Designing an antibody Fv against a GINS subunit domain-containing protein

The target is a GINS subunit domain-containing protein from Candidatus Marsarchaeota, possibly just one domain of it. The site is mostly helical, with aromatic side chains set among charged ones. All structures and effects on binding described here are predicted by computation, not measured.

Target sequence: MTEKIKRFLLQILDDEKRVFEILEGGFRAVTPEAIEMWVKERVSLLPPSLKKLYFENEELAPLTKRVLMRYQGLIEYYLANPENTLRRLCEANPENAKLVLKEPYKGYILNELKSAYEYIKRFLGSES

Starting Fv: VH: EVTLKESGPALVKPTQTLTLTCTFSGFSLNTRRQEVGWIRQPPGKALEWLANIRSNDSKFYNPSLKNRLTISKDTSKNQVVLTMTNMDPVDTATYYCARRNRSFGDVWGQGTMVTVSS VL: DIQMTQSPSSLSASVGDRVTITCLASEDLRIDIAWYQQKPGKAPKLLIYALEDLYSGVPSRFSGSGSGTDYTLTISSLQPEDFATYYCQQDLDYPLTFGGGTKVEIK

A model of the two together, with the target as the first chain:
Amino acid sequence: MTEKIKRFLLQILDDEKRVFEILEGGFRAVTPEAIEMWVKERVSLLPPSLKKLYFENEELAPLTKRVLMRYQGLIEYYLANPENTLRRLCEANPENAKLVLKEPYKGYILNELKSAYEYIKRFLGSES
Amino acid sequence: EVTLKESGPALVKPTQTLTLTCTFSGFSLNTRRQEVGWIRQPPGKALEWLANIRSNDSKFYNPSLKNRLTISKDTSKNQVVLTMTNMDPVDTATYYCARRNRSFGDVWGQGTMVTVSS
Amino acid sequence: DIQMTQSPSSLSASVGDRVTITCLASEDLRIDIAWYQQKPGKAPKLLIYALEDLYSGVPSRFSGSGSGTDYTLTISSLQPEDFATYYCQQDLDYPLTFGGGTKVEIK
């Protein structure tokens, strides 16, 4: 368990492309329900889950914090280039572009990314 | 076994400074996962967070009481000290210290009742 | 500051009843909420942290749930030792804040 989680966290740190692949990993369905579920699981709940891991696993805590810091930086970068970010989310399944690049899902995805950024910022500010 | 115990005066006059000591055993403030906090409870009323201190000496205060509170630690004695200035009868409460894992208190002291009266 | 509004302020129940206590937060806490039990003259005891995780030694009849701003503590079958006051607490951000409490009394 701990070694599997550690390997996952190290992969996130080693490859900027791999972090993006994790965000897009389940983004293969083209239905509104699948988009909403993916955003909830990968964008909205991932930072709280990593924060929980930080406090529950002392061995992994330094690594978990580094991953959260990288996530914050990557989300900030993505929000600076929102159109390009959304196109990259659609590379694995181009049919998603018909939903993702239009309202309401464009706004929904970008708002949840911003909310996740602020969540991480709040946590890291309390840990400095 | 983890234990915490509050000590200090039971009676304080208005305007005086309250000093409370939390003495604990079974853990040390040596990791970032461990912190000690102070919480008070006026008779028959809800819990109110006062302050936390972490192993790295980071300190957090309730902003409604910020100018009145000082928290410090002595890790060699396993003690955390809370000082509260300019006491008033409304500050009459039971004062607890607690070990806090992150922000929630998993082990609490028994509490000490402090009455502020002229 | 994150405000926690707890309801009801008191309730009466019988042994064996299902009891539900609610906290409304002024913002989305995600999983950053804890629940405490306090008996008269005693310090609070942690029941649940991180939304739904039971603290060590807490009976499984206690459960936590919620999402967004709505959070619930449930006691599935009330026992004599469960008559106490219950508090929620957010641990998302400073200042740390508690709900006003819910007193559970014998009917």

Numbering is sequential along each chain. Binder residues are marked VH or VL, and unmarked residues belong to the target. Each variant is made from, and compared with, the incumbent, the best design so far.

1. What follows from D to W at VL position 32, where the aspartate forms a salt bridge with K51 and a hydrogen bond with Y119? The predicted effect is negative. The variant cannot be placed reliably, but a bulky, uncharged ring is probably a poor substitute for a carboxylate serving both partners.

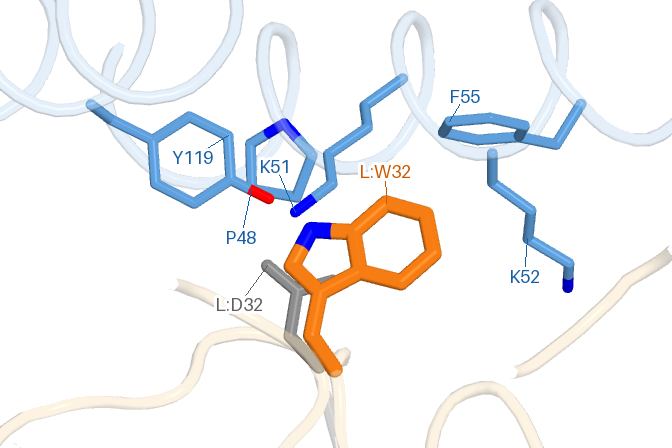
VL D32 (gray) to W (orange), overlaid on the incumbent's pose, with target residues including K51 and Y119 in blue. These views use one predicted model apiece and draw its polar contacts as dashes; some don't hold up in repeat predictions, and the text doesn't count them.

2. What happens with S to R at VH position 58, R to P at VL position 30 and D to Y at VL position 32? The serine grazes S128, the arginine contacts S44, P48, S115 and Y119, and the aspartate holds K51 and Y119. The predicted effect is strongly negative, with no dependable pose. Lost polar contacts from VL may contribute, though no mutation is isolated.

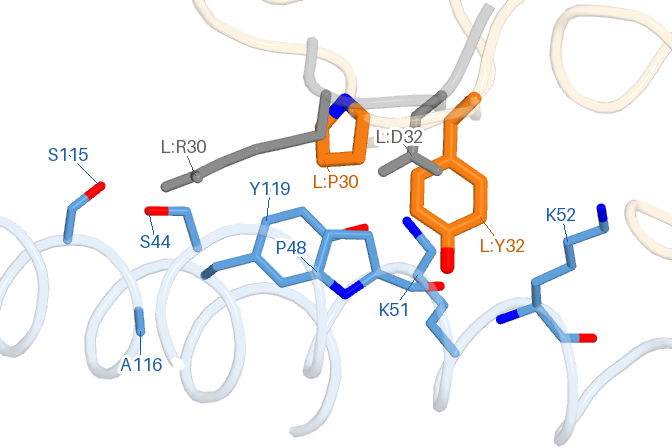
VL R30 to P and VL D32 to Y, overlaid on the incumbent's pose near P48, K51 and Y119.

3. How does R to N at VH position 102 fare, where the arginine rests against F55? The predicted effect is neutral, and the starting design stays. Asparagine also meets F55, suggesting that this contact does not require arginine.

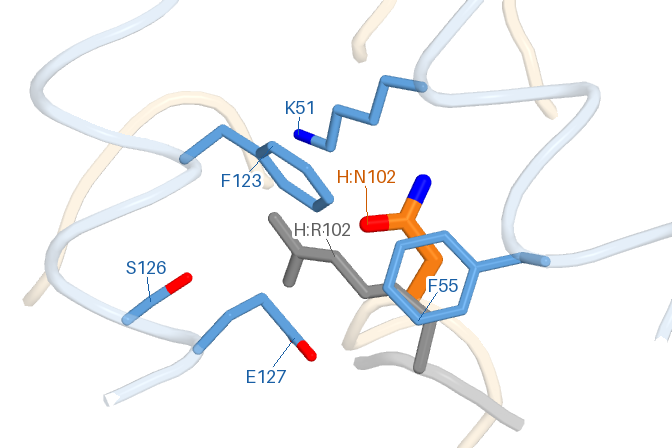
VH R102 to N, with F55, S126 and E127.

4. What about R to H at VL position 30? The arginine lies against P48 and Y119 and hydrogen-bonds to S115 and the S44 backbone. Here the predicted effect is positive, and the variant becomes the incumbent. Histidine keeps the P48 and Y119 packing without the S44 bond. Its compact ring may fit more easily, but the contacts alone do not explain the gain.

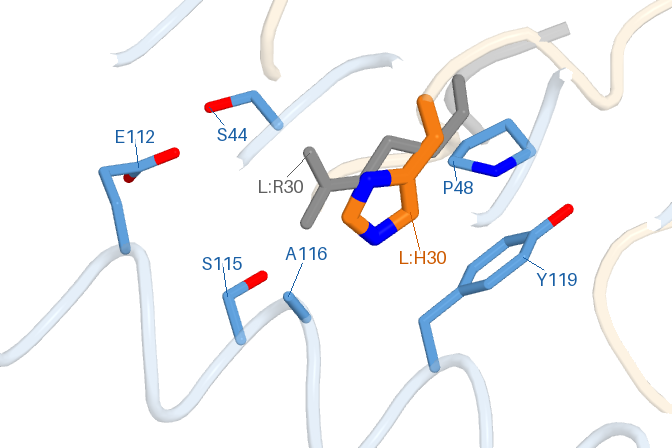
VL R30 to H, with S44, P48, S115 and Y119.

5. What comes of R to K at VH position 32 with D to R at VL position 93? In this incumbent the arginine has no stable contact, while the aspartate pairs with R122. The pair has a strongly negative predicted effect. No reliable pose emerges, though repulsion between the new arginine and R122 is a plausible cause.

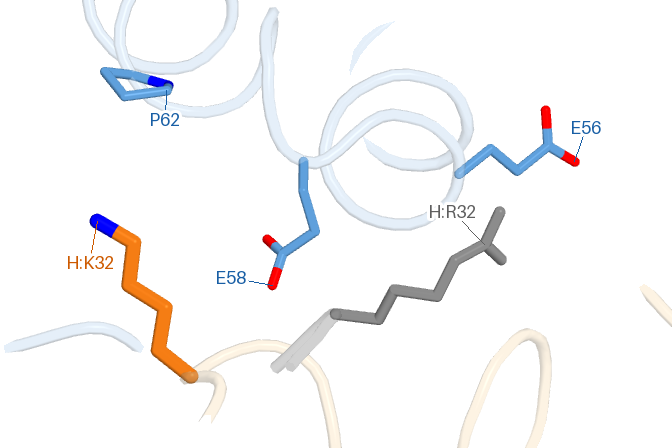
VH R32 to K, overlaid on the incumbent's pose near E56, E58 and P62.

6. How do E to W at VL position 27 and I to F at VL position 31 fare together? The glutamate forms a salt bridge with R122, and the isoleucine touches P48 and K52. Their predicted effect is strongly negative, and the binding geometry is uncertain. A lost charge pair, crowding or both could be responsible.

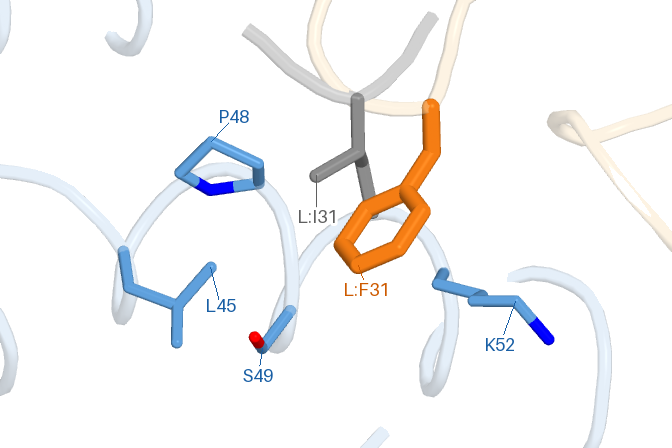
VL I31 to F, with L45, P48, S49 and K52.

7. What follows from S to K at VH position 58 and S to A at VH position 103, where neither serine holds a steady contact? The predicted effect is strongly positive, and both mutations carry forward. The lysine hydrogen-bonds to the S126 backbone, and the alanine sits against F55 and E56. Elsewhere, VH R32 engages Y54 as VH R33 leaves it, and VL D53 no longer lies near the like-charged E56. Both new contacts may help, but their shares cannot be separated.

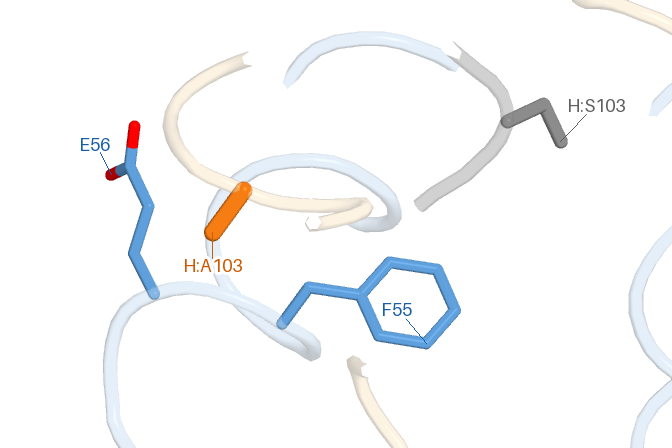
VH S103 to A beside F55 and E56, with the earlier binder overlaid on the new pose.

8. What about R to H at VH position 32, Q to E at VH position 34 and H to K at VL position 30? The arginine bonds to Y54 and E58, the glutamine has no lasting contact, and the outgoing histidine touches P48, S115 and Y119. With a positive predicted effect, all three enter the incumbent. VH H32 bonds to the Y54 backbone and nestles among Y54, F55, E58 and A61, while VH E34 remains unengaged. VL K30 keeps its predecessor's partners and adds a salt bridge to E112. Together these gains apparently outweigh lost salt bridges to E58 and a lost bond from VL D28 to S115.

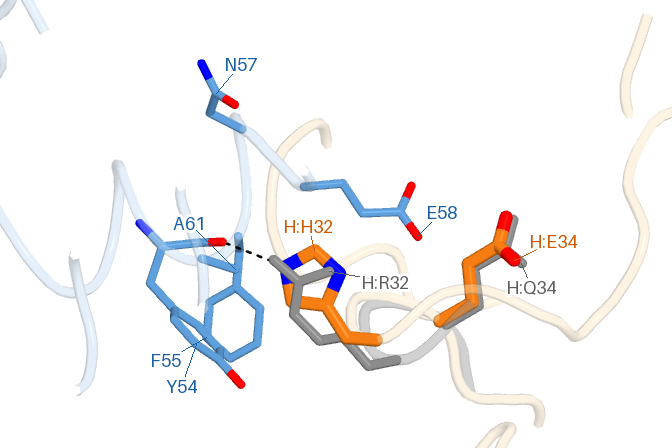
VH R32 to H and VH Q34 to E, with Y54, F55, E58 and A61.

9. What happens with T to Y at VH position 31, R to M at VH position 102 and L to W at VL position 92? The threonine brushes E58, the arginine touches F55 and now pairs with E127, and the leucine lies against Y119 and R122. The predicted effect is strongly negative. Without a trustworthy pose, added bulk and a lost salt bridge are only candidate explanations.

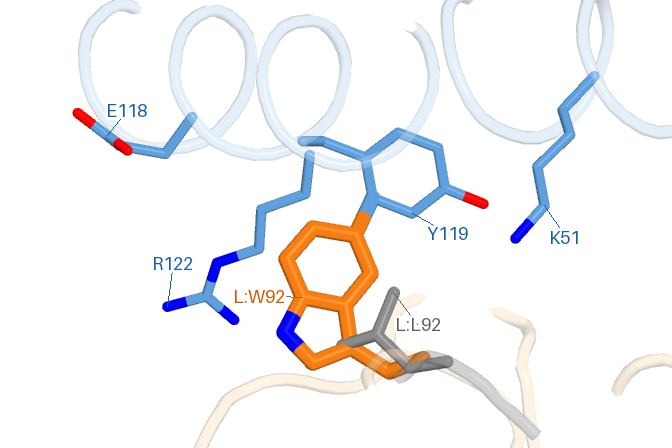
VL L92 to W, with K51, E118, Y119 and R122.

10. How does L to D at VL position 29 fare, where the leucine only skims Y119? Its predicted effect is negative. The aspartate gains a salt bridge with R122 but sits close to E118, and VH R54 and VH K58 each lose a bond to S126. Repulsion and rearrangement may outweigh the new contacts, which include one from VH K58 to S128.

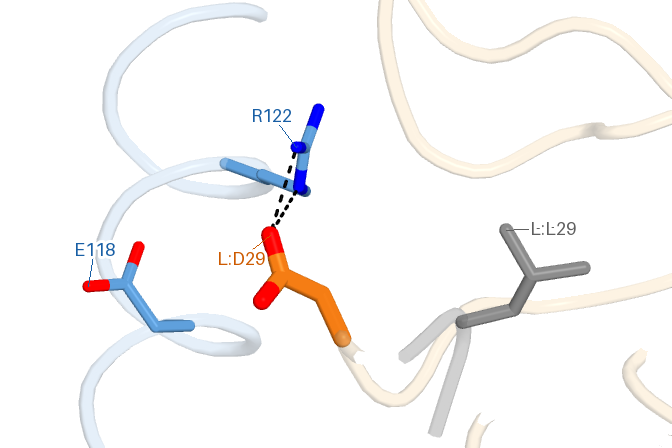
VL L29 to D beside E118 and R122, with the incumbent overlaid on the new pose.

11. What comes of R to M at VH position 102, D to G at VL position 53 and D to Y at VL position 93? The old residues form salt bridges with E127, K52 and R122, respectively. A strongly negative predicted effect follows. Methionine still touches F55 and tyrosine touches R122, but glycine has no stable partner. All three bridges disappear, and packing apparently cannot compensate.

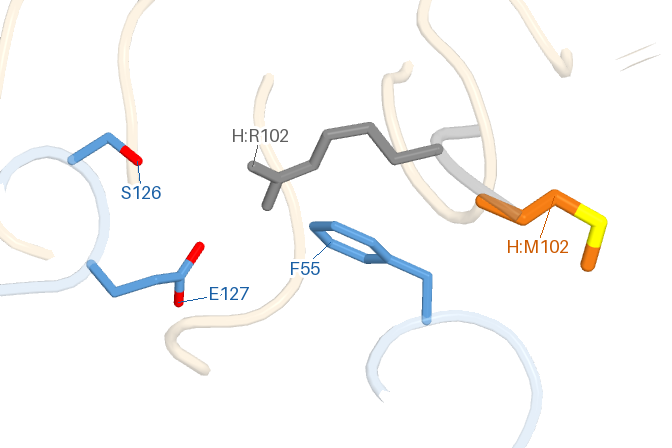
VH R102 to M, with F55, S126 and E127.

12. What about K to E at VL position 30, where the lysine touches P48 and Y119 and bonds to E112 and S115? The predicted effect is negative. Glutamate retains the packing but neither polar contact, so an acid seems ill suited to this spot near E112.

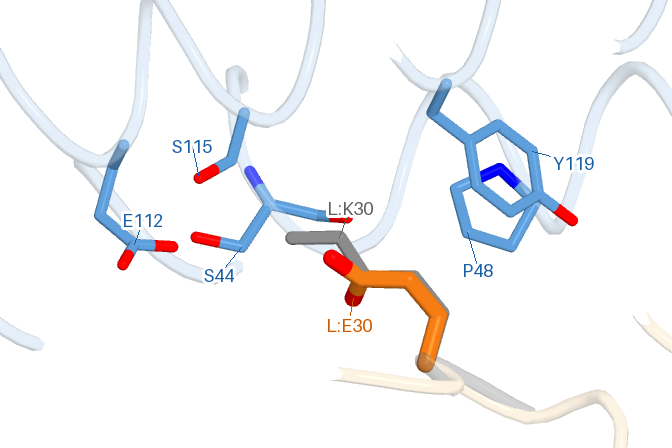
VL K30 to E, with P48, E112, S115 and Y119.

13. How do R to E at VH position 33, R to K at VH position 102 and K to Y at VL position 30 combine? Both arginines contact F55, the second also pairs with E127, and the outgoing lysine bonds to E112 and S115. Their predicted effect is strongly negative. The complex cannot be modelled with confidence, though losing several polar contacts at once could explain the result.

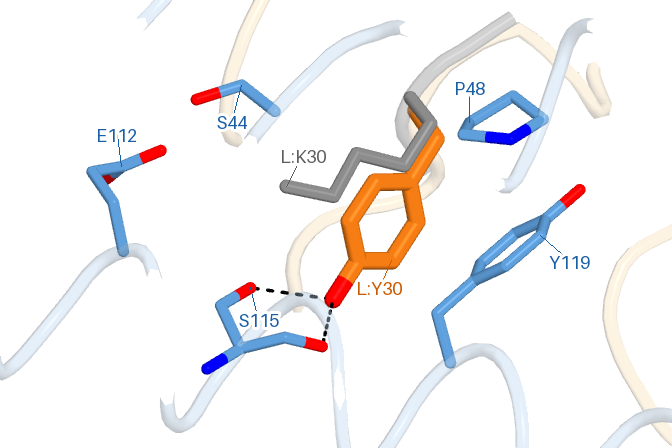
VL K30 to Y, with P48, E112, S115 and Y119.

14. What follows from R to I at VH position 33, where the arginine lies against F55 and hydrogen-bonds to its backbone? This mutation has a negative predicted effect. Isoleucine preserves the packing, but its side chain cannot donate a hydrogen bond, which is the likely cost.

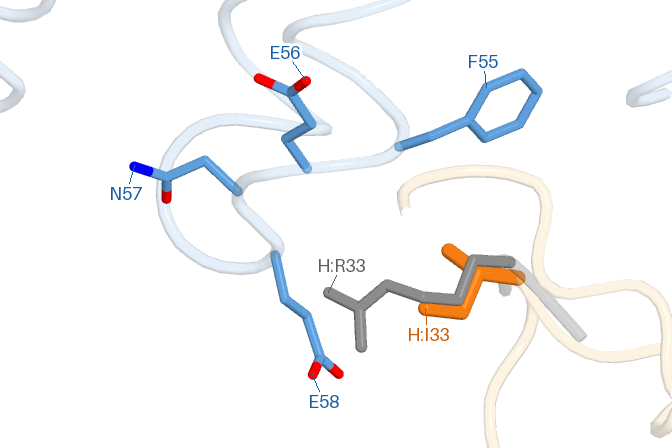
VH R33 to I, with F55, E56, N57 and E58.

15. What happens with R to Y at VH position 33 and L to F at VL position 92? The arginine holds F55, and the leucine meets Y119 and R122. The predicted effect is negative. Both rings keep those packing partners, but the bond to the F55 backbone goes, as does one from VH R54 to S126. These losses may account for the decline.

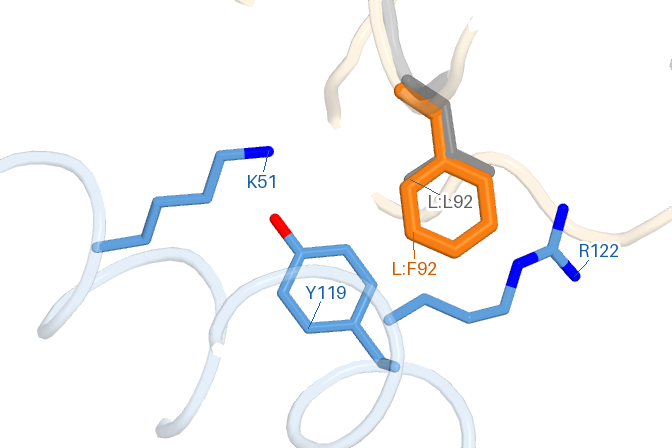
VL L92 to F, with K51, Y119 and R122.

16. How does T to S at VH position 31 fare, where the threonine brushes E58? The predicted effect is neutral, so the incumbent stays. Serine touches E58 just as lightly, suggesting that the methyl group contributes little.

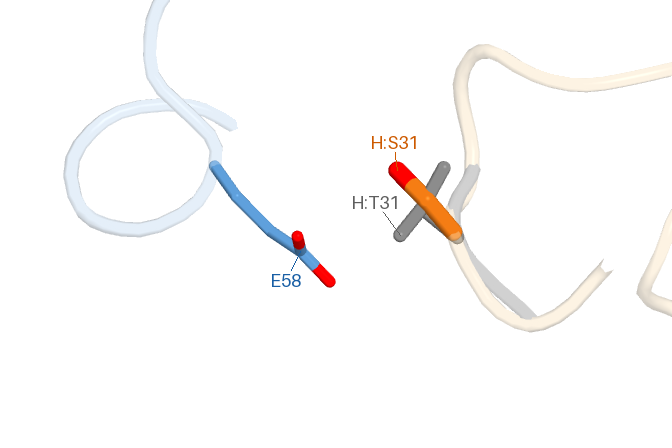
VH T31 to S, with E58.

17. What comes of K to T at VH position 58 with A to Y at VH position 103? The lysine bonds to the S126 backbone, and the alanine sits against F55 and E56. Together they have a strongly negative predicted effect. Threonine makes no steady contact, while tyrosine meets K51, K52 and F55. VH H32, VH R54 and VH F104 also lose contacts, perhaps because the large ring shifts the interface.

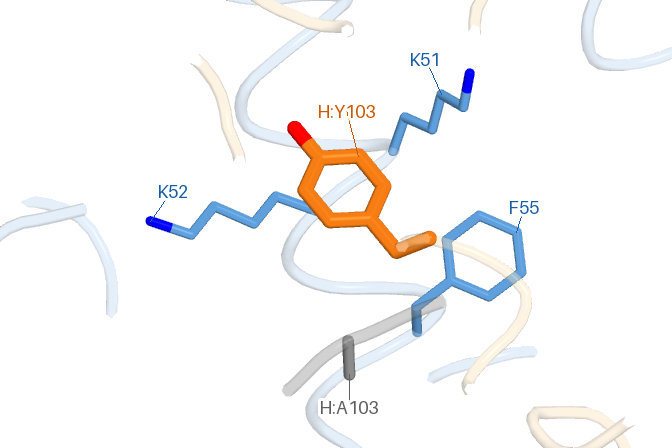
VH A103 to Y beside K51, K52 and F55, with the incumbent overlaid on the new pose.

The best design overall is variant 8, which has a confidently modelled interface and a strongly positive predicted effect relative to the start. Its changed residues are VH H32, VH E34, VH K58, VH A103 and VL K30.

Final Fv: VH: EVTLKESGPALVKPTQTLTLTCTFSGFSLNTHREEVGWIRQPPGKALEWLANIRSNDKKFYNPSLKNRLTISKDTSKNQVVLTMTNMDPVDTATYYCARRNRAFGDVWGQGTMVTVSS VL: DIQMTQSPSSLSASVGDRVTITCLASEDLKIDIAWYQQKPGKAPKLLIYALEDLYSGVPSRFSGSGSGTDYTLTISSLQPEDFATYYCQQDLDYPLTFGGGTKVEIK

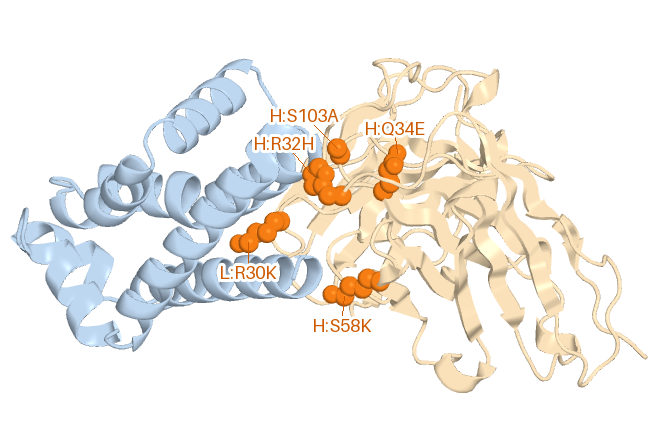
The final complex, with the target pale blue, the binder pale orange and side chains that differ from the start as orange spheres.

The predictions favor close packing around Y54, F55 and Y119, surrounded by matched charges. In VH, that means histidine at 32, a hydrogen-bonding arginine at 33, a small residue at 103, and basic residues at 54 and 58 reaching toward S126 and E127. The preferences at VH 32, 58 and 103 rest on combined mutations, and that at VH 54 on contacts alone.

In VL, they favor lysine or histidine at 30, leucine at 92, and acids facing K51 from 32, K52 from 53, and R122 from 27 and 93. Of these acids, only VL D32 is varied alone. The predictions disfavor acids at VL 29 or 30, giving up several salt bridges together, and putting large aromatic side chains in place of established contacts.